# Mutations of a minibinder against a DUF1428 domain-containing protein

The target is a DUF1428 domain-containing protein from Bacillales.

Target sequence: MYLEIYLYPVLEENKEQFLKINREAERIYKEYGAIESKTFTAASIQPEYGCSGMVSAVELHESEILMLEINRYHNKDHHSQVLEKVDNDEQIEKLYNQMTKVIDVSRTVRGEFK

Starting binder sequence: MSLLIFAQSGLLPLFRRTFRAVIALRDAGDRRGARRVIERAYRRVYRQAEREGDYRAADAFWRYHMDRL

Predicted starting complex, target first:
């Protein structure tokens, strides 16, 4: 199993636009073979249970909420193969351009897990 | 969302033209030709990075394409 995650600060007023874009992207990722592609709204990101909260991992501005994107693959090679197809898709280009209006890449945090 | 930095930087059309050319040349066995395409496009991306004082898109551009040779 191979997991890729993104944490996006998004203005609350742009939440529905973000979700619309990301749900369409999920469909494209799955069409090209991602096992899962899902988007979540943060529920609890403050310190709890003696742990730091996700609020310390991202720079959240006033009126922003944190969104999580999860993509799952069989392994790293599978991740690379799916991305090669997704990143060549004409509709995904439109979605990337739309996404720049609701997120700032410099404040987006990502990682991969195996 | 591996391409967001290119969309945000106004480089997505250049990225996609480069990507398609690189894949076509790589798949045809012309790895040197693919590298030359990357290098030529990278010069343009790098000049933009110099003007803007921000090299994140240039670094991502180079790594993305070179990893696929």
């Amino acid at each position: 199993m191979y997991l890729e995650i993104y944490l996006y600060p998004v203005l609350e007023e742009n939440k529905e636009q973000f979700l619309k874009i990301n749900r369409e992207a999920e469909r494209i990722y799955k069409e090209y073979g991602a096992i899962e592609s899902k988007t979540f709204t943060a529920a609890s990101i403050q310190p709890e249970y003696g742990c730091s909260g996700m609020v310390s991992a991202v720079e959240l501005h006033e009126s922003e909420i944190l969104m999580l994107e999860i993509n799952r693959y069989h392994n790293k090679d599978h991740h690379s193969q799916v991305l090669e197809k997704v990143d060549n898709d004409e509709q995904i280009e439109k979605l990337y351009n739309q996404m720049t209006k609701v997120i700032d890449v410099s404040r987006t945090v990502r990682g991969e897990f195996k | 969302m591996s391409l967001l930095i290119f969309a945000q930087s106004g480089l997505l059309p250049l990225f996609r033209r480069t990507f398609r050319a690189v894949i076509a040349l790589r798949d045809a066995g012309d790895r040197r030709g693919a590298r030359r395409v990357i290098e030529r496009a990278y010069r343009r991306v790098y000049r933009q990075a110099e003007r803007e004082g921000d090299y994140r898109a240039a670094d991502a551009f180079w790594r993305y394409h070179m990893d696929r040779l």

All structures and effects on binding are computed rather than measured, and reflect how a predictive model judges each interface.

## 1. M1F

Predicted affinity following M1F turns out higher. At the binder's N-terminus, methionine touches target Y96 and M99. Phenylalanine also reaches I21, A25 and L95, and its backbone hydrogen-bonds to Y29 and E69, while binder L4 gains target I103 and V105. The ring probably fills this hydrophobic site more completely. This candidate becomes the parent sequence.

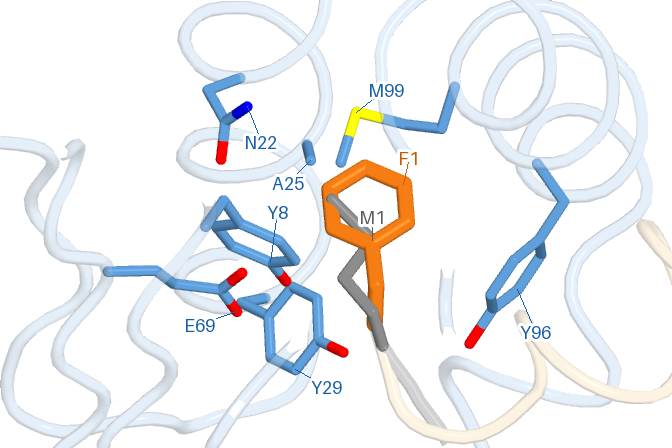
M1F (old side chain gray, new orange) with target residues in blue, including A25, Y29, Y96 and M99. Only one of the repeated predictions is pictured each time, with dashes for its possible hydrogen bonds; the description keeps to bonds found in a majority of the models.

## 2. S2T

With S2T, modelled binding holds steady. Serine, in the N-terminal loop, hydrogen-bonds through its side chain to target D87 and Y96. Threonine keeps only the backbone bond to Y96, suggesting that the side-chain bonds are dispensable. The parent sequence is unchanged.

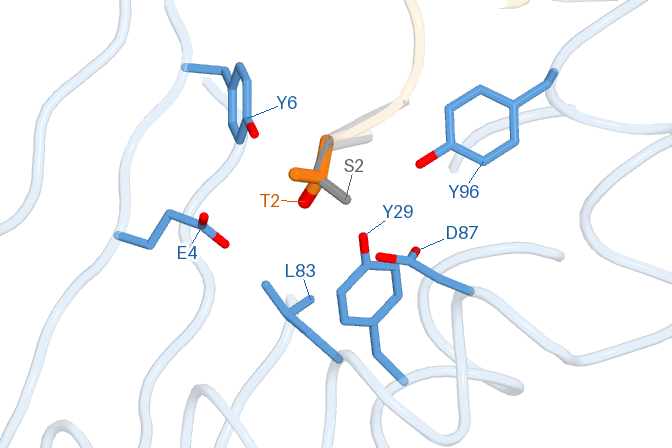
S2T with target residues including Y6, D87 and Y96.

## 3. L3I

As for L3I, the binder is predicted to bind worse. Both loop residues lie against target D87 and Y96, but isoleucine loses the backbone hydrogen bond to Y96, and binder F1 trades target I21 and L95 for N22 and Y29. Branching near the backbone may shift the loop. L3 is retained.

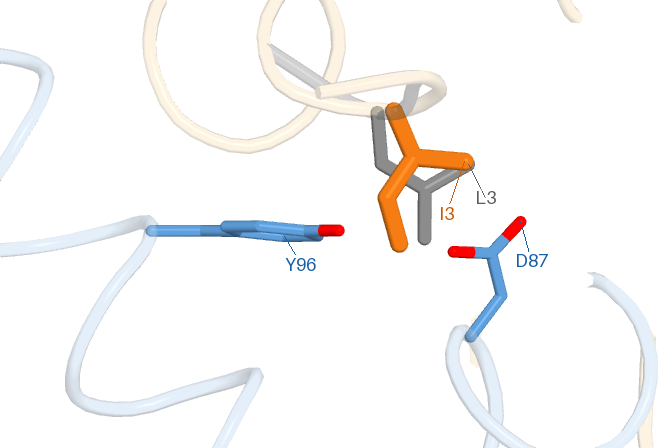
L3I with target D87 and Y96.

## 4. L3F

Against the parent sequence, L3F ranks far lower for predicted binding. The ring still meets target D87 and Y96, but the backbone bond to Y96 again disappears, and binder F1, L4 and Q8 lose contacts with target Y29, V105 and D104, respectively. The loop appears to depend on leucine's shape, and L3 stays.

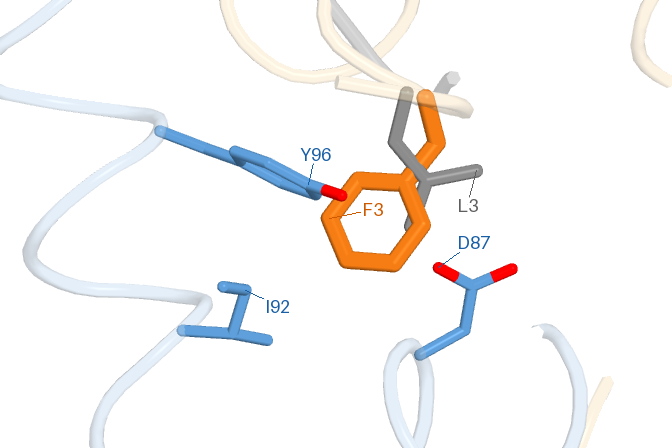
L3F with target D87, I92 and Y96.

## 5. Q8R

With Q8R introduced, computed affinity falls. Glutamine, in the first helix, hydrogen-bonds to target D104 and the V105 backbone. Arginine touches V105 but makes neither bond and forms no salt bridge with D104, so its length probably suits the site poorly. The mutation is discarded.

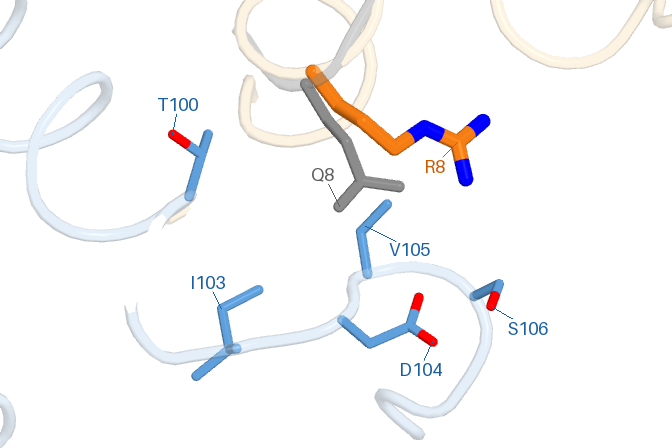
Q8R with target residues including D104 and V105.

## 6. Q8P

In silico, Q8P should lower affinity sharply. Proline rests against target T100 and V105 but cannot supply glutamine's hydrogen bonds. Lacking a backbone amide hydrogen, it may also strain the first helix. Q8 is retained.

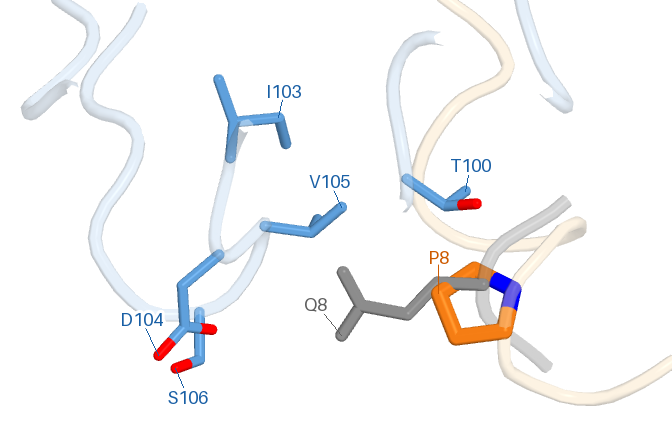
Q8P with target residues including T100, D104 and V105.

## 7. S2F

Predicted affinity following S2F turns out much lower. Serine bonds to target D87 and Y96, whereas the phenylalanine candidate cannot be placed reliably on the target. Since threonine gives up the side-chain bonds without penalty, the ring's bulk is the likelier cause. S2 stays.

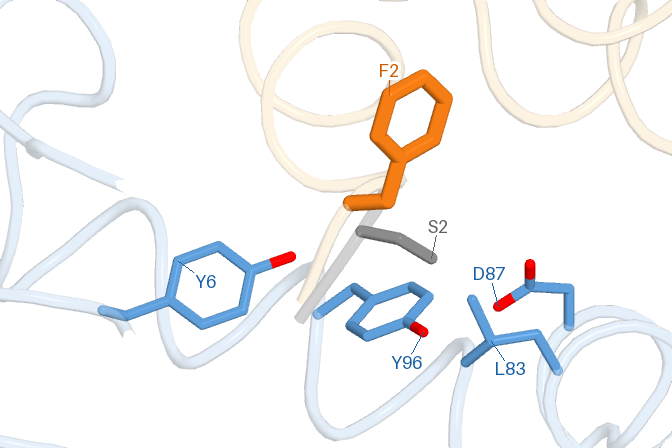
S2F with target Y6, L83, D87 and Y96.

## 8. L4Y

With L4Y, modelled binding weakens greatly. Leucine, in the first helix, nestles among target Y8, Y96, M99, I103 and V105. Tyrosine loses V105, and binder F1 loses target I21, L95 and its bond to Y29. The larger, more polar side chain probably crowds the site shared with F1. L4 is kept.

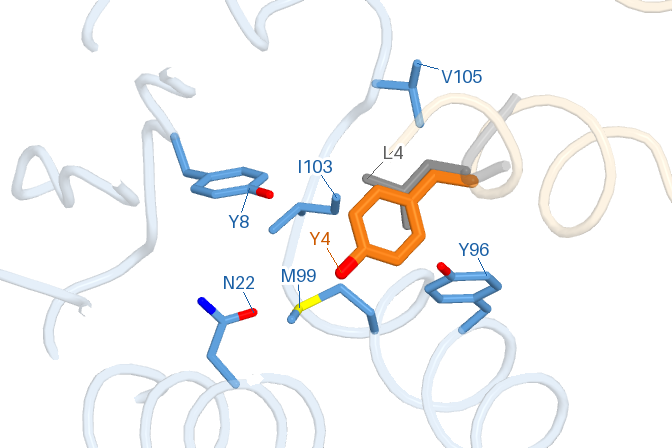
L4Y with target residues including Y8, M99, I103 and V105.

## 9. I23P

As for I23P, the binder is expected to bind worse. Isoleucine, in the second helix, leans on target E84, while proline makes no lasting contact. Binder R26 loses its salt bridge to E84, and F1 loses target I21 and E69, consistent with a distorted helix shifting the binder. The mutation is dropped.

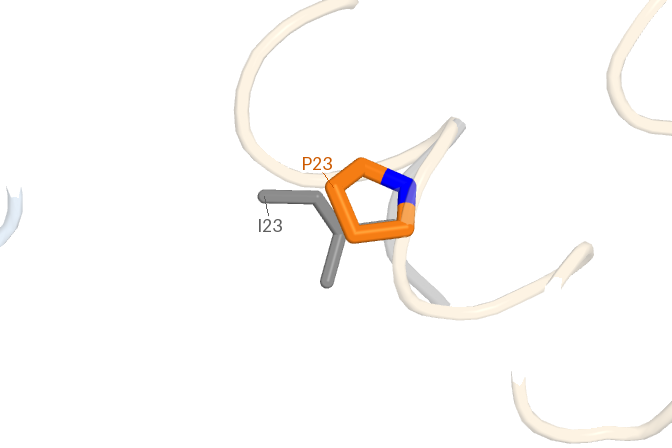
I23P, with the old binder laid onto the new pose and no target residue near enough to draw.

## 10. F1R

Compared with the parent sequence, F1R ranks lower for predicted binding. Arginine gains a salt bridge to target E69 and a hydrogen bond to N22 but gives up I21, A25, L95 and M99. Binder S2 and L3 also lose their backbone bonds to target Y96. The polar gains apparently cannot replace hydrophobic burial, and F1 stays.

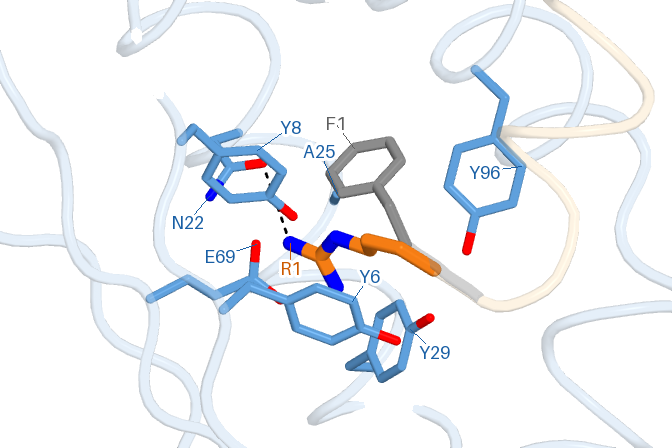
F1R with target residues including N22, E69 and Y96.

## 11. F19L

With F19L introduced, computed affinity rises. In the second helix, phenylalanine touches target E84 and N88, whereas leucine touches D87 and N88. The smaller side chain may settle better against this polar surface, although the contacts do not establish why. The gain comes despite binder Q8 losing its bond to target D104. This candidate becomes the parent sequence.

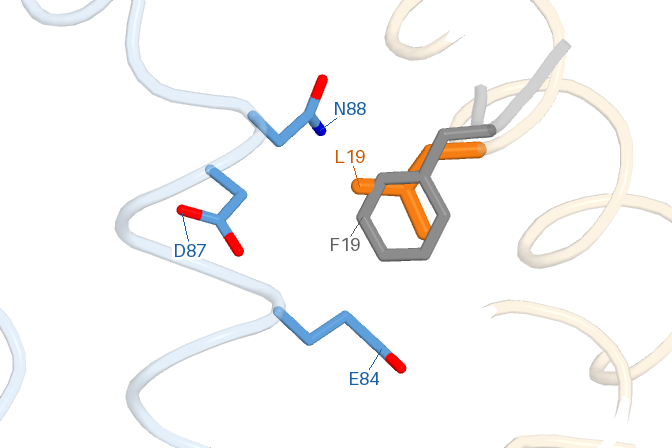
F19L with target E84, D87 and N88.

## 12. Q8E

In silico, Q8E should leave affinity about the same. Glutamate matches glutamine in size and preserves its contacts with target T100 and V105, including the hydrogen bond to the V105 backbone. That may explain why the like charge of nearby D104 is tolerated. Q8 is retained.

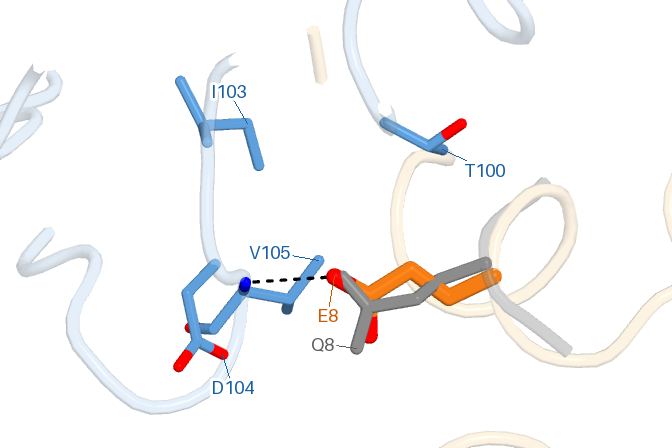
Q8E with target T100, I103, D104 and V105.

## 13. E52T

Predicted affinity following E52T turns out higher. Neither residue at this third-helix position maintains contact with the target. Elsewhere, binder Q8 regains its bond to target D104, and binder R68 meets target S80. The effect is presumably indirect, and the contacts leave its cause open. This candidate becomes the parent sequence.

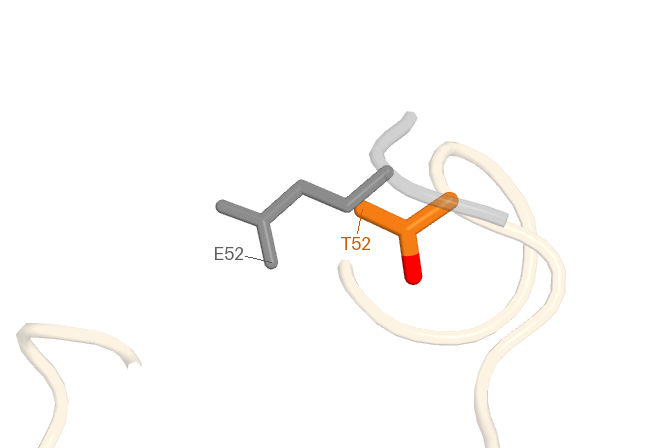
E52T, with no target residue near enough to draw.

## 14. L19I

With L19I, modelled binding weakens greatly. Both isomers touch target D87 and N88, so local contacts do not explain the drop. Binder L4 loses target Y8, and binder Q8 loses target D104, hinting that branching near the backbone alters how the binder sits. L19 stays.

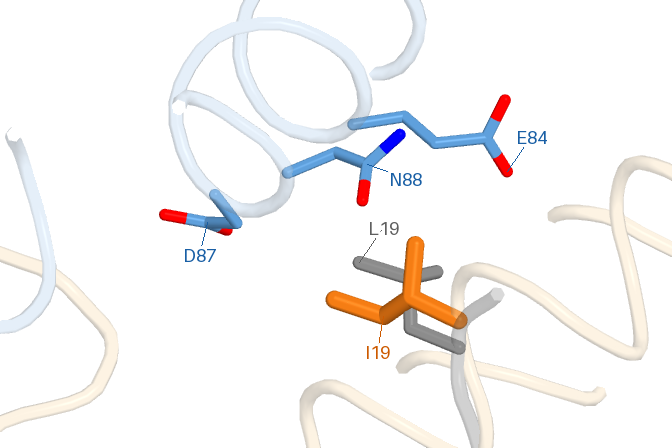
L19I with target E84, D87 and N88.

## 15. R16S

As for R16S, the binder is predicted to bind far worse. From the second helix, arginine forms a salt bridge with target E93 and hydrogen-bonds to the backbone of D87 and D89. With serine, no dependable binding arrangement emerges, probably because a short, neutral side chain cannot span this acidic site. R16 is kept.

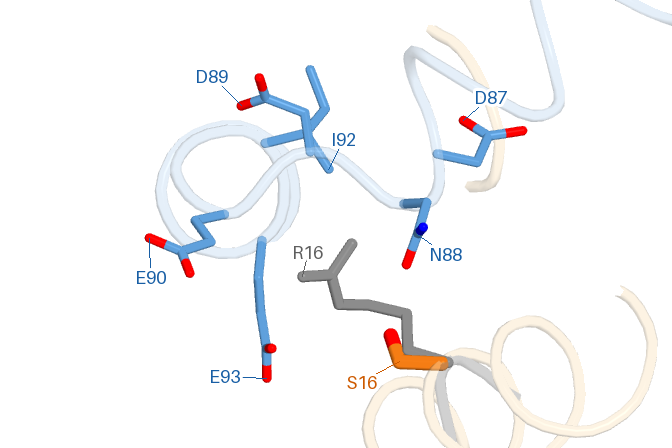
R16S, with the variant laid onto the earlier design's pose, beside target residues including D87, D89 and E93.

## 16. Q8Y

Relative to the parent sequence, Q8Y ranks lower for predicted binding. Tyrosine exchanges glutamine's hydrogen bonds to target D104 and the V105 backbone for bonds to the backbone of T100 and I103, while binder L4 loses target Y8. As with arginine and proline, a weaker prediction accompanies loss of the V105 bond. Q8 stays.

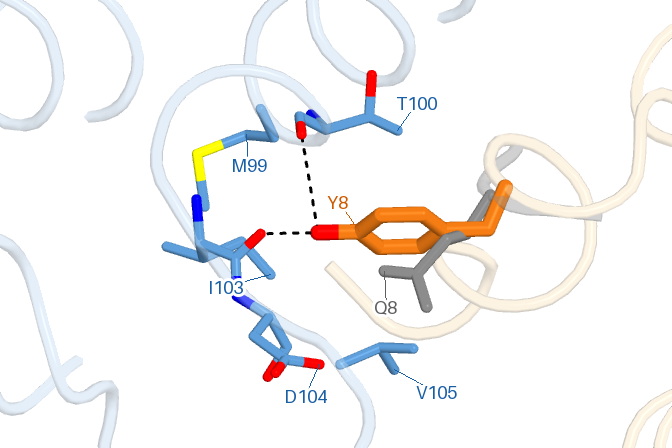
Q8Y with target residues including T100, I103 and V105.

## 17. L3F

With L3F introduced into the updated parent sequence, computed affinity again falls steeply. Leucine contacts target D87 and Y96, but phenylalanine only grazes D87. Binder S2 loses its bond to target D87, and L4 loses target Y8, again suggesting that the ring displaces the loop. L3 is retained.

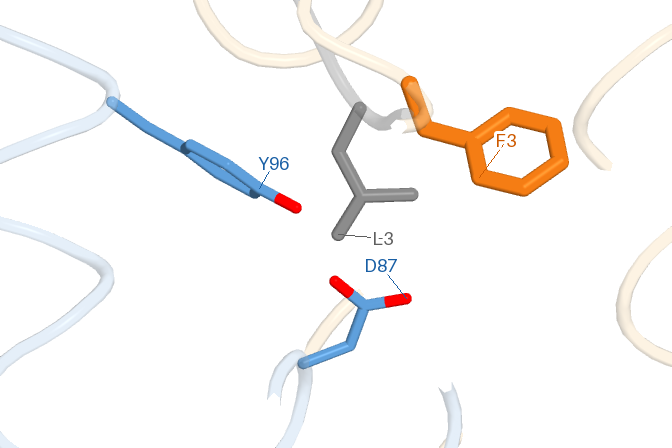
L3F with target D87 and Y96.

## Final design and target preferences

The best design carries M1F, F19L and E52T. It is predicted to bind far better than the starting binder, with a confidently modelled interface.

Final binder sequence: FSLLIFAQSGLLPLFRRTLRAVIALRDAGDRRGARRVIERAYRRVYRQAERTGDYRAADAFWRYHMDRL

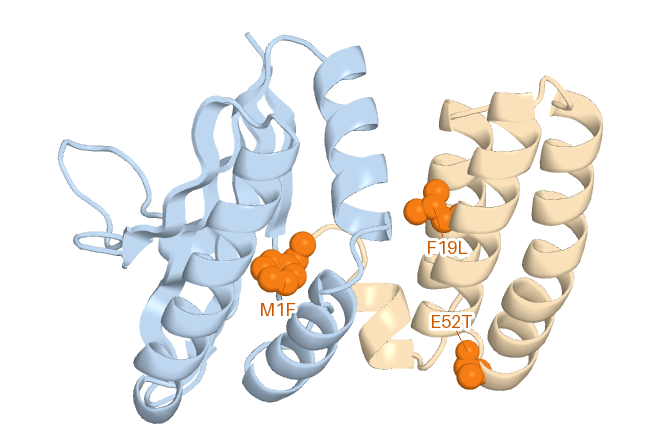
The final complex, with the target pale blue, the binder pale orange and side chains that differ from the start as orange spheres.

The predictions favor a closely fitted hydrophobic N-terminus. Binder position 1 prefers phenylalanine against target I21, A25, L95, Y96 and M99. Position 2 needs a small residue, and positions 3 and 4 favor leucine beside target Y96. Position 8 suits glutamine or glutamate, both of which bond to the target's V105 backbone.

Along the target's acidic stretch, the predictions favor binder R16 reaching E93 and the nearby backbone, L19 against D87 and N88, and I23 beside E84. Away from the interface, threonine is preferred to glutamate at position 52, for unclear reasons.

The predictions disfavor aromatic rings at binder positions 2 to 4, isoleucine at 3 or 19, proline at 8 or 23, arginine at 1 or 8, tyrosine at 8, and shortening R16 to serine.